# Nanobody swaps against a histidine kinase domain-containing protein

The target was signal transduction histidine kinase dimerisation/phosphoacceptor domain-containing protein.

Target sequence: MKHEFVNPLKPIGYVEPEVLQHEAAVRLFIGRVATLVDELDSAARTVNADSPATARHLRLVSQQMSAMALTALETWPKGPRRS

Starting nanobody, numbered sequentially along the chain: AVQLQASGGGFVQPGGSLRLSCAASGFTNDFSAMGWFRQAPGKEREFVSAIRLSGGRTYYADSVKGRFTISRDNSKNTVYLQMNSLRAEDTATYYCARQGPRRLRLSPDEDEYDVWGQGTQVTVSS

Co-folded model of the target and the binder:
């Protein structure tokens, strides 16, 4: 499969289309994770009085998901892909 | 930089209503959250409500559930707090704040908020 070569004549600030698609995918993923985190936290608040152990478990899962998403946000490449 | 401007405070009688606005300028990403806090004279600042800008999930302090409604208009980068059935104990300076750029959880902890607006005064008195 052919790889796209870097073109030295591209305007300053040019971003390859594949990088834009990657950034959109990352934003979609993080947004979906945030929605799930919010749902888990809401569920934990709902059950807290009747089942504190279940609430604690739900908060731990929510915390782990949040941490994974933040790690992905920090470590995913933000620059152009190289061929 | 993100800047926040809260407005809409005033004097109101018990049982009345007010709507606060918090306009954001600068960059705000889709998964950011915004919150409202309040501080009465001589008391610690306390959490009131928060909303995630994407998806619109909300979180309320127990003391305001059923009376206050947080909402957003992303096209205007503005968050609102509709306060109904106001009571004397709701008297405070109200602050809006943005939860930090690396926070994905709606949090009542003020330490999680990194940008703060100037307060707007709400006074509920007979």
């Amino acid at each position: 499969m052919k790889h796209e070569f870097v073109n030295p004549l591209k305007p300053i600030g040019y971003v390859e289309p594949e990088v834009l698609q990657h950034e959109a995918a990352v934003r979609l993923f993080i947004g979906r994770v945030a929605t799930l985190v919010d749902e888990l936290d809401s569920a934990a608040r709902t059950v807290n009085a009747d089942s504190p152990a279940t609430a604690r478990h739900l908060r731990l899962v929510s915390q782990q998901m949040s941490a994974m998403a933040l790690t992905a946000l920090e470590t995913w490449p933000k620059g152009p892909r190289r061929s | 930089a993100v800047q926040l401007q809260a407005s809409g405070g005033g004097f109101v009688q018990p049982g009345g209503s007010l709507r606060l606005s918090c306009a954001a300028s600068g960059f705000t990403n889709d998964f950011s959250a915004m919150g409202w806090f309040r501080q009465a004279p001589g008391k610690e600042r306390e959490f009131v409500s928060a909303i995630r800008l994407s998806g619109g999930r909300t979180y309320y302090a127990d003391s305001v559930k059923g009376r206050f409604t947080i909402s957003r208009d992303n096209s205007k980068n503005t968050v609102y707090l509709q306060m109904n059935s106001l009571r004397a104990e709701d008297t405070a300076t109200y602050y809006c704040a943005r939860q930090g750029p690396r926070r994905l959880r709606l949090s009542p902890d003020e330490d999680e908020y990194d940008v703060w607006g100037q307060g707007t005064q709400v006074t509920v008195s007979s």

All structures and binding outcomes here were predictions, with no experimental measurements behind them.

## Trial 1: Arg52Tyr

Tyrosine replaced the binder's Arg52 in CDR2, whose contacts were unknown because the starting design could not be placed reliably on the target. Swapped into this parent sequence, Arg52Tyr impaired predicted binding and was dropped. The variant's placement was also uncertain, so no contact explained the loss.

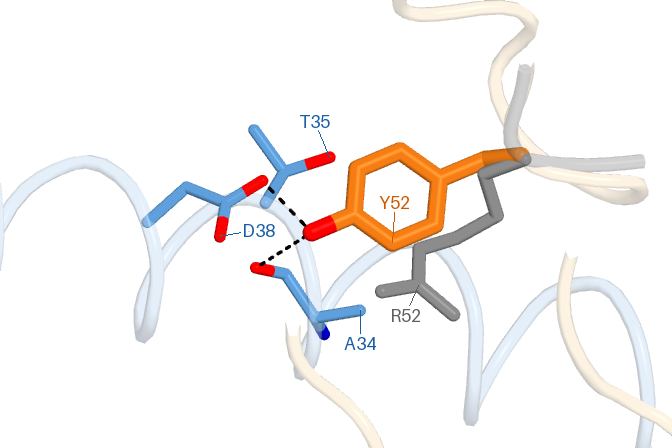
Arg52Tyr, with the old binder laid onto the new pose: old side chain gray, new one orange, and target Ala34, Thr35 and Asp38 blue. These views use one predicted model apiece and draw its polar contacts as dashes; the text goes by what most predictions agree on, which may be fewer bonds.

## Trial 2: Leu104Tyr and Arg105Tyr

Two CDR3 neighbours with no established contacts, one aliphatic and one charged, became aromatic. The pair weakened modelled binding. No dependable pose emerged, and neither swap could be blamed individually.

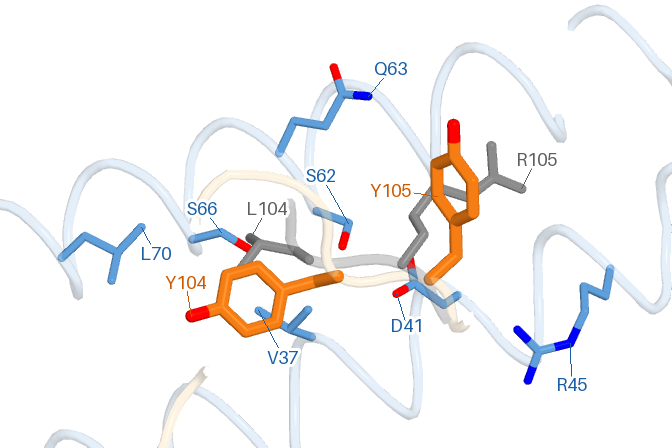
Leu104Tyr and Arg105Tyr, old binder overlaid on the new pose, with target Val37, Asp41, Arg45, Ser62, Gln63, Ser66 and Leu70.

## Trial 3: Arg52Leu

Binder Arg52, still without known partners, became hydrophobic leucine. The prediction was that Arg52Leu left the binder holding the target less tightly. The complex remained unresolved, but leucine and tyrosine both removed a positive charge, which may have mattered.

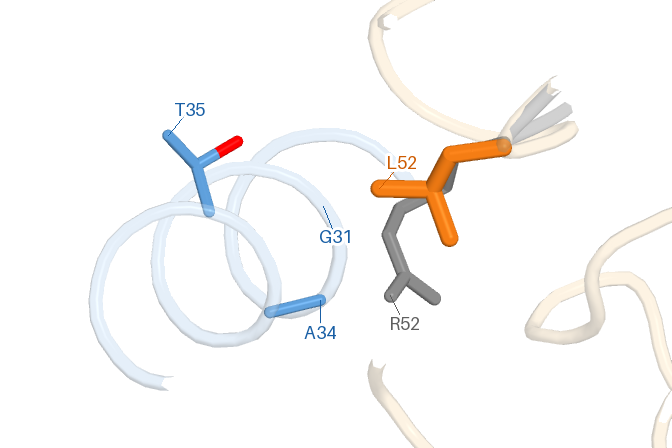
Arg52Leu, old binder overlaid on the new pose, with target Gly31, Ala34 and Thr35.

## Trial 4: Leu104Glu

Acidic glutamate replaced CDR3's Leu104, whose surroundings were uncertain. The computed verdict was that binding worsened. Without a trustworthy pose for either design, the cause stayed open.

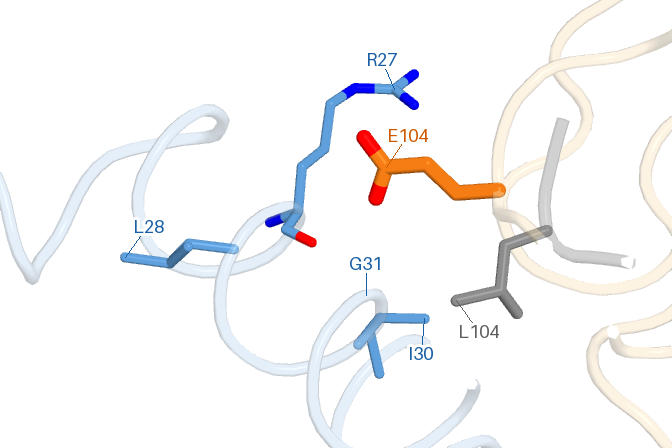
Leu104Glu, old binder overlaid on the new pose, with target Arg27, Leu28, Ile30 and Gly31.

## Trial 5: Phe31Ile and Arg105Glu

These swaps removed an aromatic ring from CDR1 and reversed a charge in CDR3, at positions with no assignable contacts. Edited this way, the binder was expected to bind less strongly, so the start remained the parent sequence. The variant had no reliable placement to explain why.

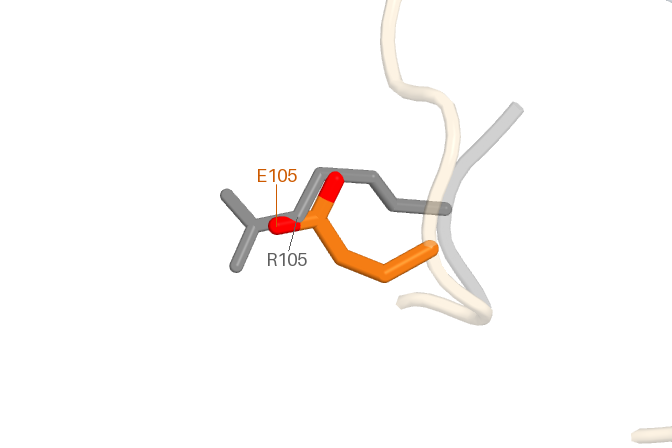
Arg105Glu, old binder overlaid on the new pose, with no target residue near enough to draw.

## Trial 6: Thr58Glu

CDR2's small, neutral Thr58, its contacts likewise unknown, became glutamate. Swapped into the parent sequence, Thr58Glu greatly boosted predicted binding and was carried forward.

The binder now took a well-defined position against the target's helices, although Glu58 only grazed target Arg45. Attraction between their opposite charges may have helped, but so slight a contact did not explain so large a gain.

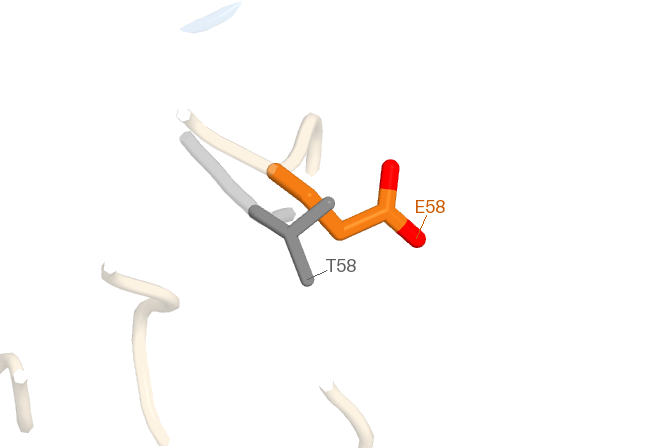
Thr58Glu, with no target residue near enough to draw.

## Trial 7: Leu53Arg

Arginine replaced CDR2's Leu53, which had no consistent contact with the target. Leu53Arg weakened predicted binding and was dropped. The arginine found no lasting partner either, so any effect was presumably indirect.

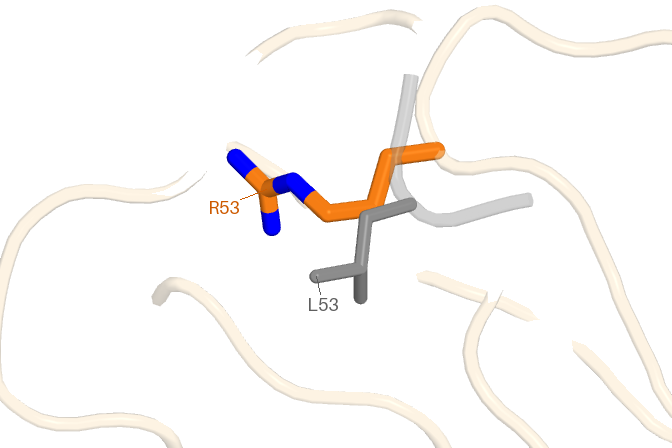
Leu53Arg, with no target residue near enough to draw.

## Trial 8: Arg103Thr

CDR3's Arg103, which did not steadily engage the target, became threonine. In the model, Arg103Thr left the binder holding the target more tightly, and it joined Thr58Glu in the parent sequence.

Thr103 hydrogen-bonded to target Ser66, and the backbone of binder Leu104 gained a hydrogen bond to the same serine. The shorter polar side chain probably let the loop settle against the helix.

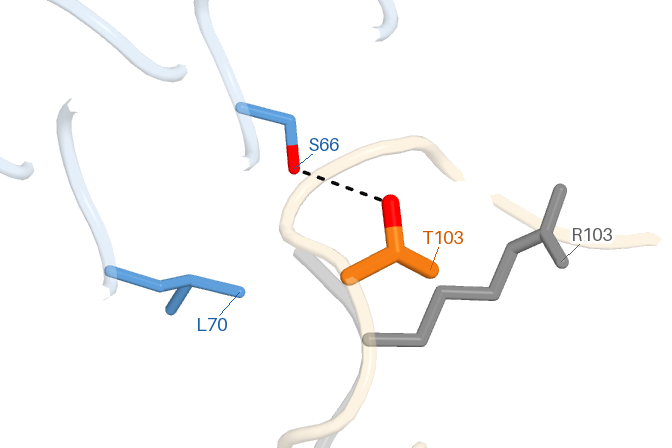
Arg103Thr, with target Ser66 and Leu70.

## Trial 9: Arg52Glu

This swap reversed the charge of binder Arg52, which now rested against target Ala34 and formed a salt bridge with target Asp38. The computed verdict was that binding worsened sharply. The variant could no longer be placed reliably, plausibly because attraction to Asp38 had turned into repulsion.

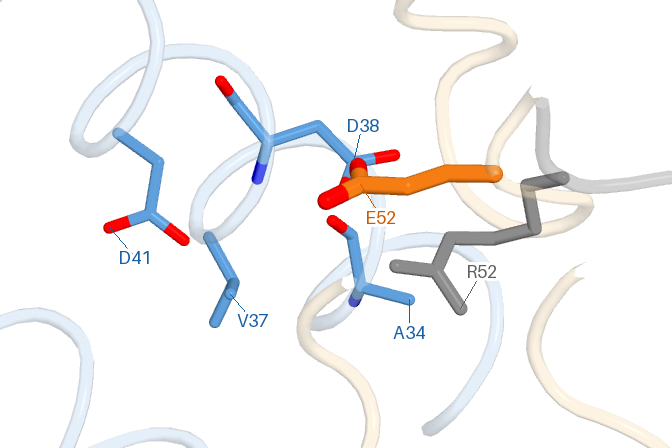
Arg52Glu, overlaid on the earlier design's pose, with target Ala34, Val37, Asp38 and Asp41.

## Trial 10: Phe31Tyr

A hydroxyl was added to CDR1's Phe31, whose ring lay against target Arg27, Ile30 and Leu73. With this swap, the binder was expected to bind about as strongly, and the parent sequence stayed unchanged.

Tyr31 kept only the packing against Ile30, while binder Arg105 gained a hydrogen bond to target Gln63. The losses and the gain may have balanced.

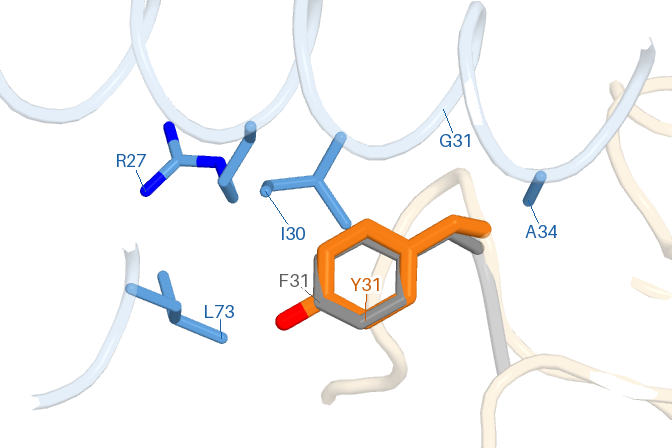
Phe31Tyr, with target Arg27, Ile30, Gly31, Ala34 and Leu73.

## Trial 11: Glu58Tyr and Pro101Val

Tyrosine replaced CDR2's Glu58, which skimmed target Arg45, and valine replaced CDR3's Pro101, which brushed target Leu70. Swapped into the parent sequence, the pair severely impaired predicted binding.

Tyr58 held no persistent contact, Val101 still only brushed Leu70, and binder Arg57 lost its packing against target Ser42. Removing the negative charge, relaxing proline's backbone constraint, or both could have been responsible.

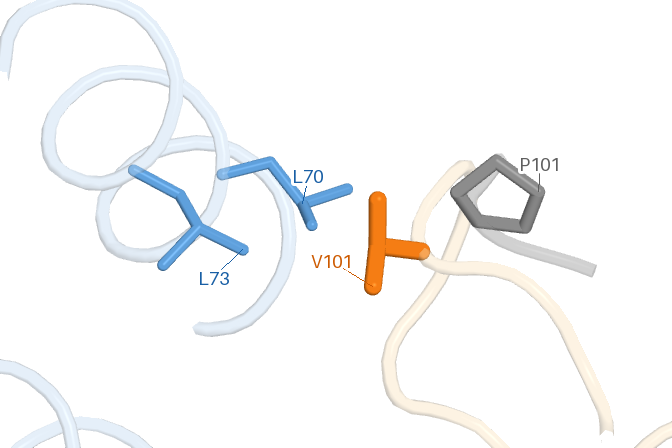
Pro101Val, with target Leu70 and Leu73.

## Trial 12: Arg52Thr

Threonine replaced binder Arg52, the partner of target Ala34 and Asp38. Arg52Thr greatly weakened modelled binding, and no credible pose remained. Since threonine was neutral, losing arginine's reach and salt bridge seemed sufficient, even without charge repulsion.

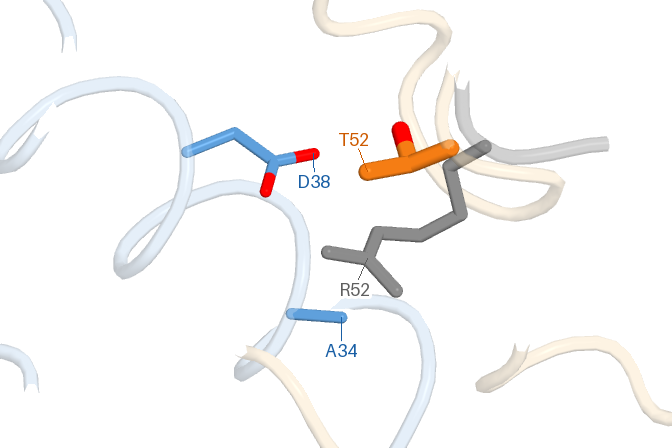
Arg52Thr, overlaid on the earlier design's pose, with target Ala34 and Asp38.

## Trial 13: Pro101Met and Arg102Phe

Large hydrophobic residues replaced CDR3's Pro101 and Arg102, both in marginal contact with target Leu70. The swaps were predicted to leave the binder holding the target far less tightly. Its placement became uncertain, which those faint contacts hardly explained. Altered loop shape was one possibility, though the proline was never changed alone.

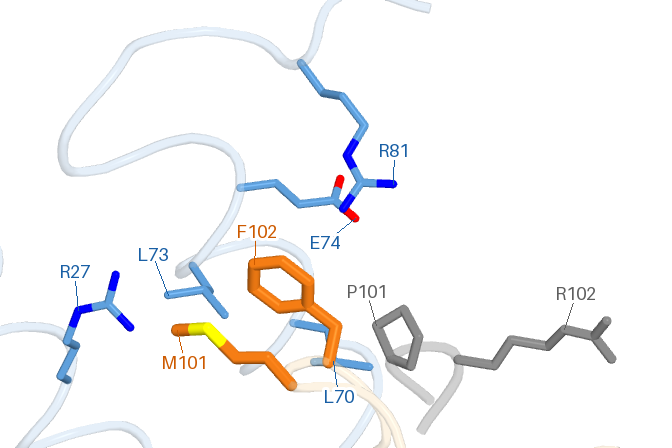
Pro101Met and Arg102Phe, overlaid on the earlier design's pose, with target Arg27, Leu70, Leu73, Glu74 and Arg81.

## Trial 14: Arg52Asn and Thr103Asn

Asparagine replaced both binder Arg52, which engaged target Ala34 and Asp38, and binder Thr103, which hydrogen-bonded to target Ser66. The computed verdict was much worse binding, without a dependable pose. Loss of the salt bridge fitted the other Arg52 variants, but the contribution of Thr103Asn could not be separated.

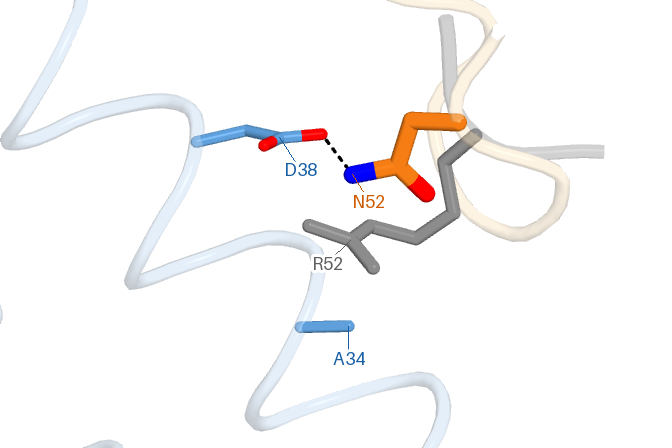
Arg52Asn, with target Ala34 and Asp38.

## Trial 15: Leu104His

Histidine replaced CDR3's Leu104, which nestled among target Ile30, Ser66 and Leu70 while its backbone hydrogen-bonded to Ser66. So edited, the binder was expected to bind far less strongly, and the parent sequence kept leucine.

No new contacts could be trusted. A polar ring probably suited this largely hydrophobic patch poorly, consistent with the earlier glutamate and tyrosine variants.

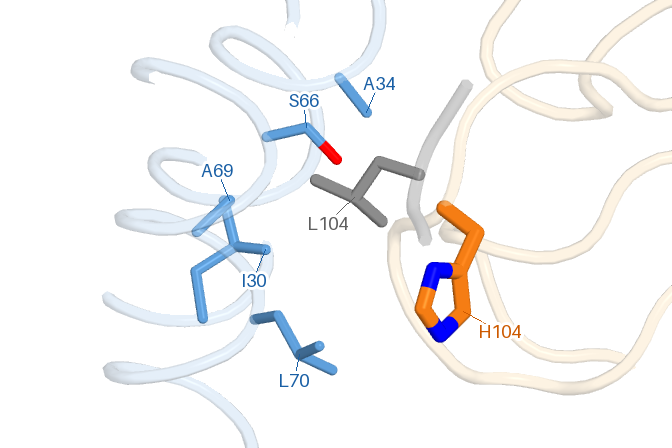
Leu104His, with target Ile30, Ala34, Ser66, Ala69 and Leu70.

## Trial 16: Phe31Tyr and Arg57Ser

Tyrosine again replaced binder Phe31, which touched target Arg27, Ile30 and Leu73. Serine replaced CDR2's Arg57, which lay across target Asp38, Glu39 and Ser42 and formed a salt bridge with Glu39. Swapped into the parent sequence, the pair boosted predicted binding and was kept.

Tyr31 packed against Ile30 and Leu73, Ser57 touched and hydrogen-bonded to Asp38, and binder Arg105 again gained its bond to target Gln63. Because Phe31Tyr alone had made little difference, Arg57Ser probably supplied the gain, by itself or together with the tyrosine. A close hydrogen bond may have been worth more than a salt bridge from a long, flexible side chain.

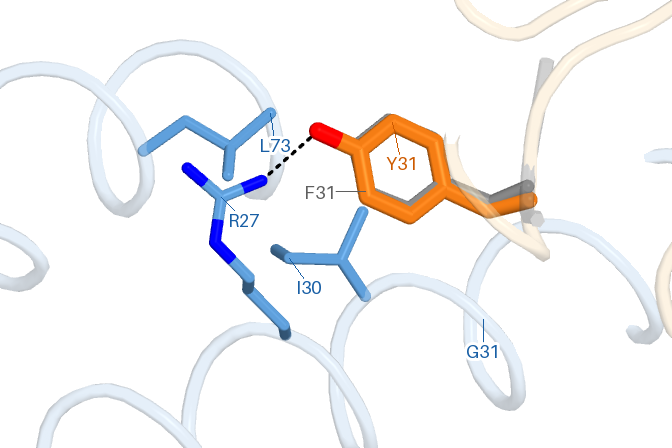
Phe31Tyr, with target Arg27, Ile30, Gly31 and Leu73.

## The resulting design

The best design carried Phe31Tyr, Arg57Ser, Thr58Glu and Arg103Thr. It ranked far above the start in predicted binding and had a confidently modelled interface.

Final sequence: AVQLQASGGGFVQPGGSLRLSCAASGFTNDYSAMGWFRQAPGKEREFVSAIRLSGGSEYYADSVKGRFTISRDNSKNTVYLQMNSLRAEDTATYYCARQGPRTLRLSPDEDEYDVWGQGTQVTVSS

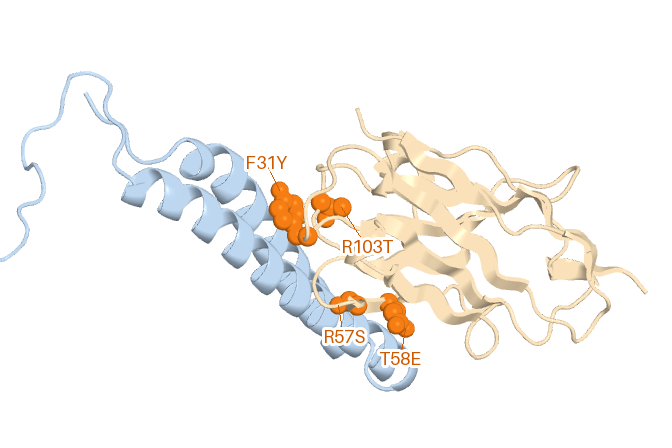
The whole final complex, target pale blue and binder pale orange, with side chains that differ from the start as orange spheres.

## What this target wanted from a binder

In CDR2, the predictions favored a long, positive Arg52 and a small, polar Ser57, both engaging target Asp38. Near target Arg45 they favored acidic Glu58, beside the binder's untested Tyr59, which packed against that arginine.

In CDR3, they favored compact Thr103 hydrogen-bonding to target Ser66, and aliphatic Leu104 against target Ile30, Ala34, Ser66 and Leu70. Binder Arg105, never swapped alone, formed a salt bridge with target Asp41 and hydrogen bonds to target Ser62 and Gln63. In CDR1, either phenylalanine or tyrosine at position 31 served against target Ile30.

The predictions argued against replacing binder Arg52, putting polar or charged residues at 104, or placing arginine at 53. They also disfavored the paired swaps that removed Glu58, Pro101 or Arg105, a reminder that even residues with faint contacts, such as Glu58 and Pro101, were not necessarily free to change.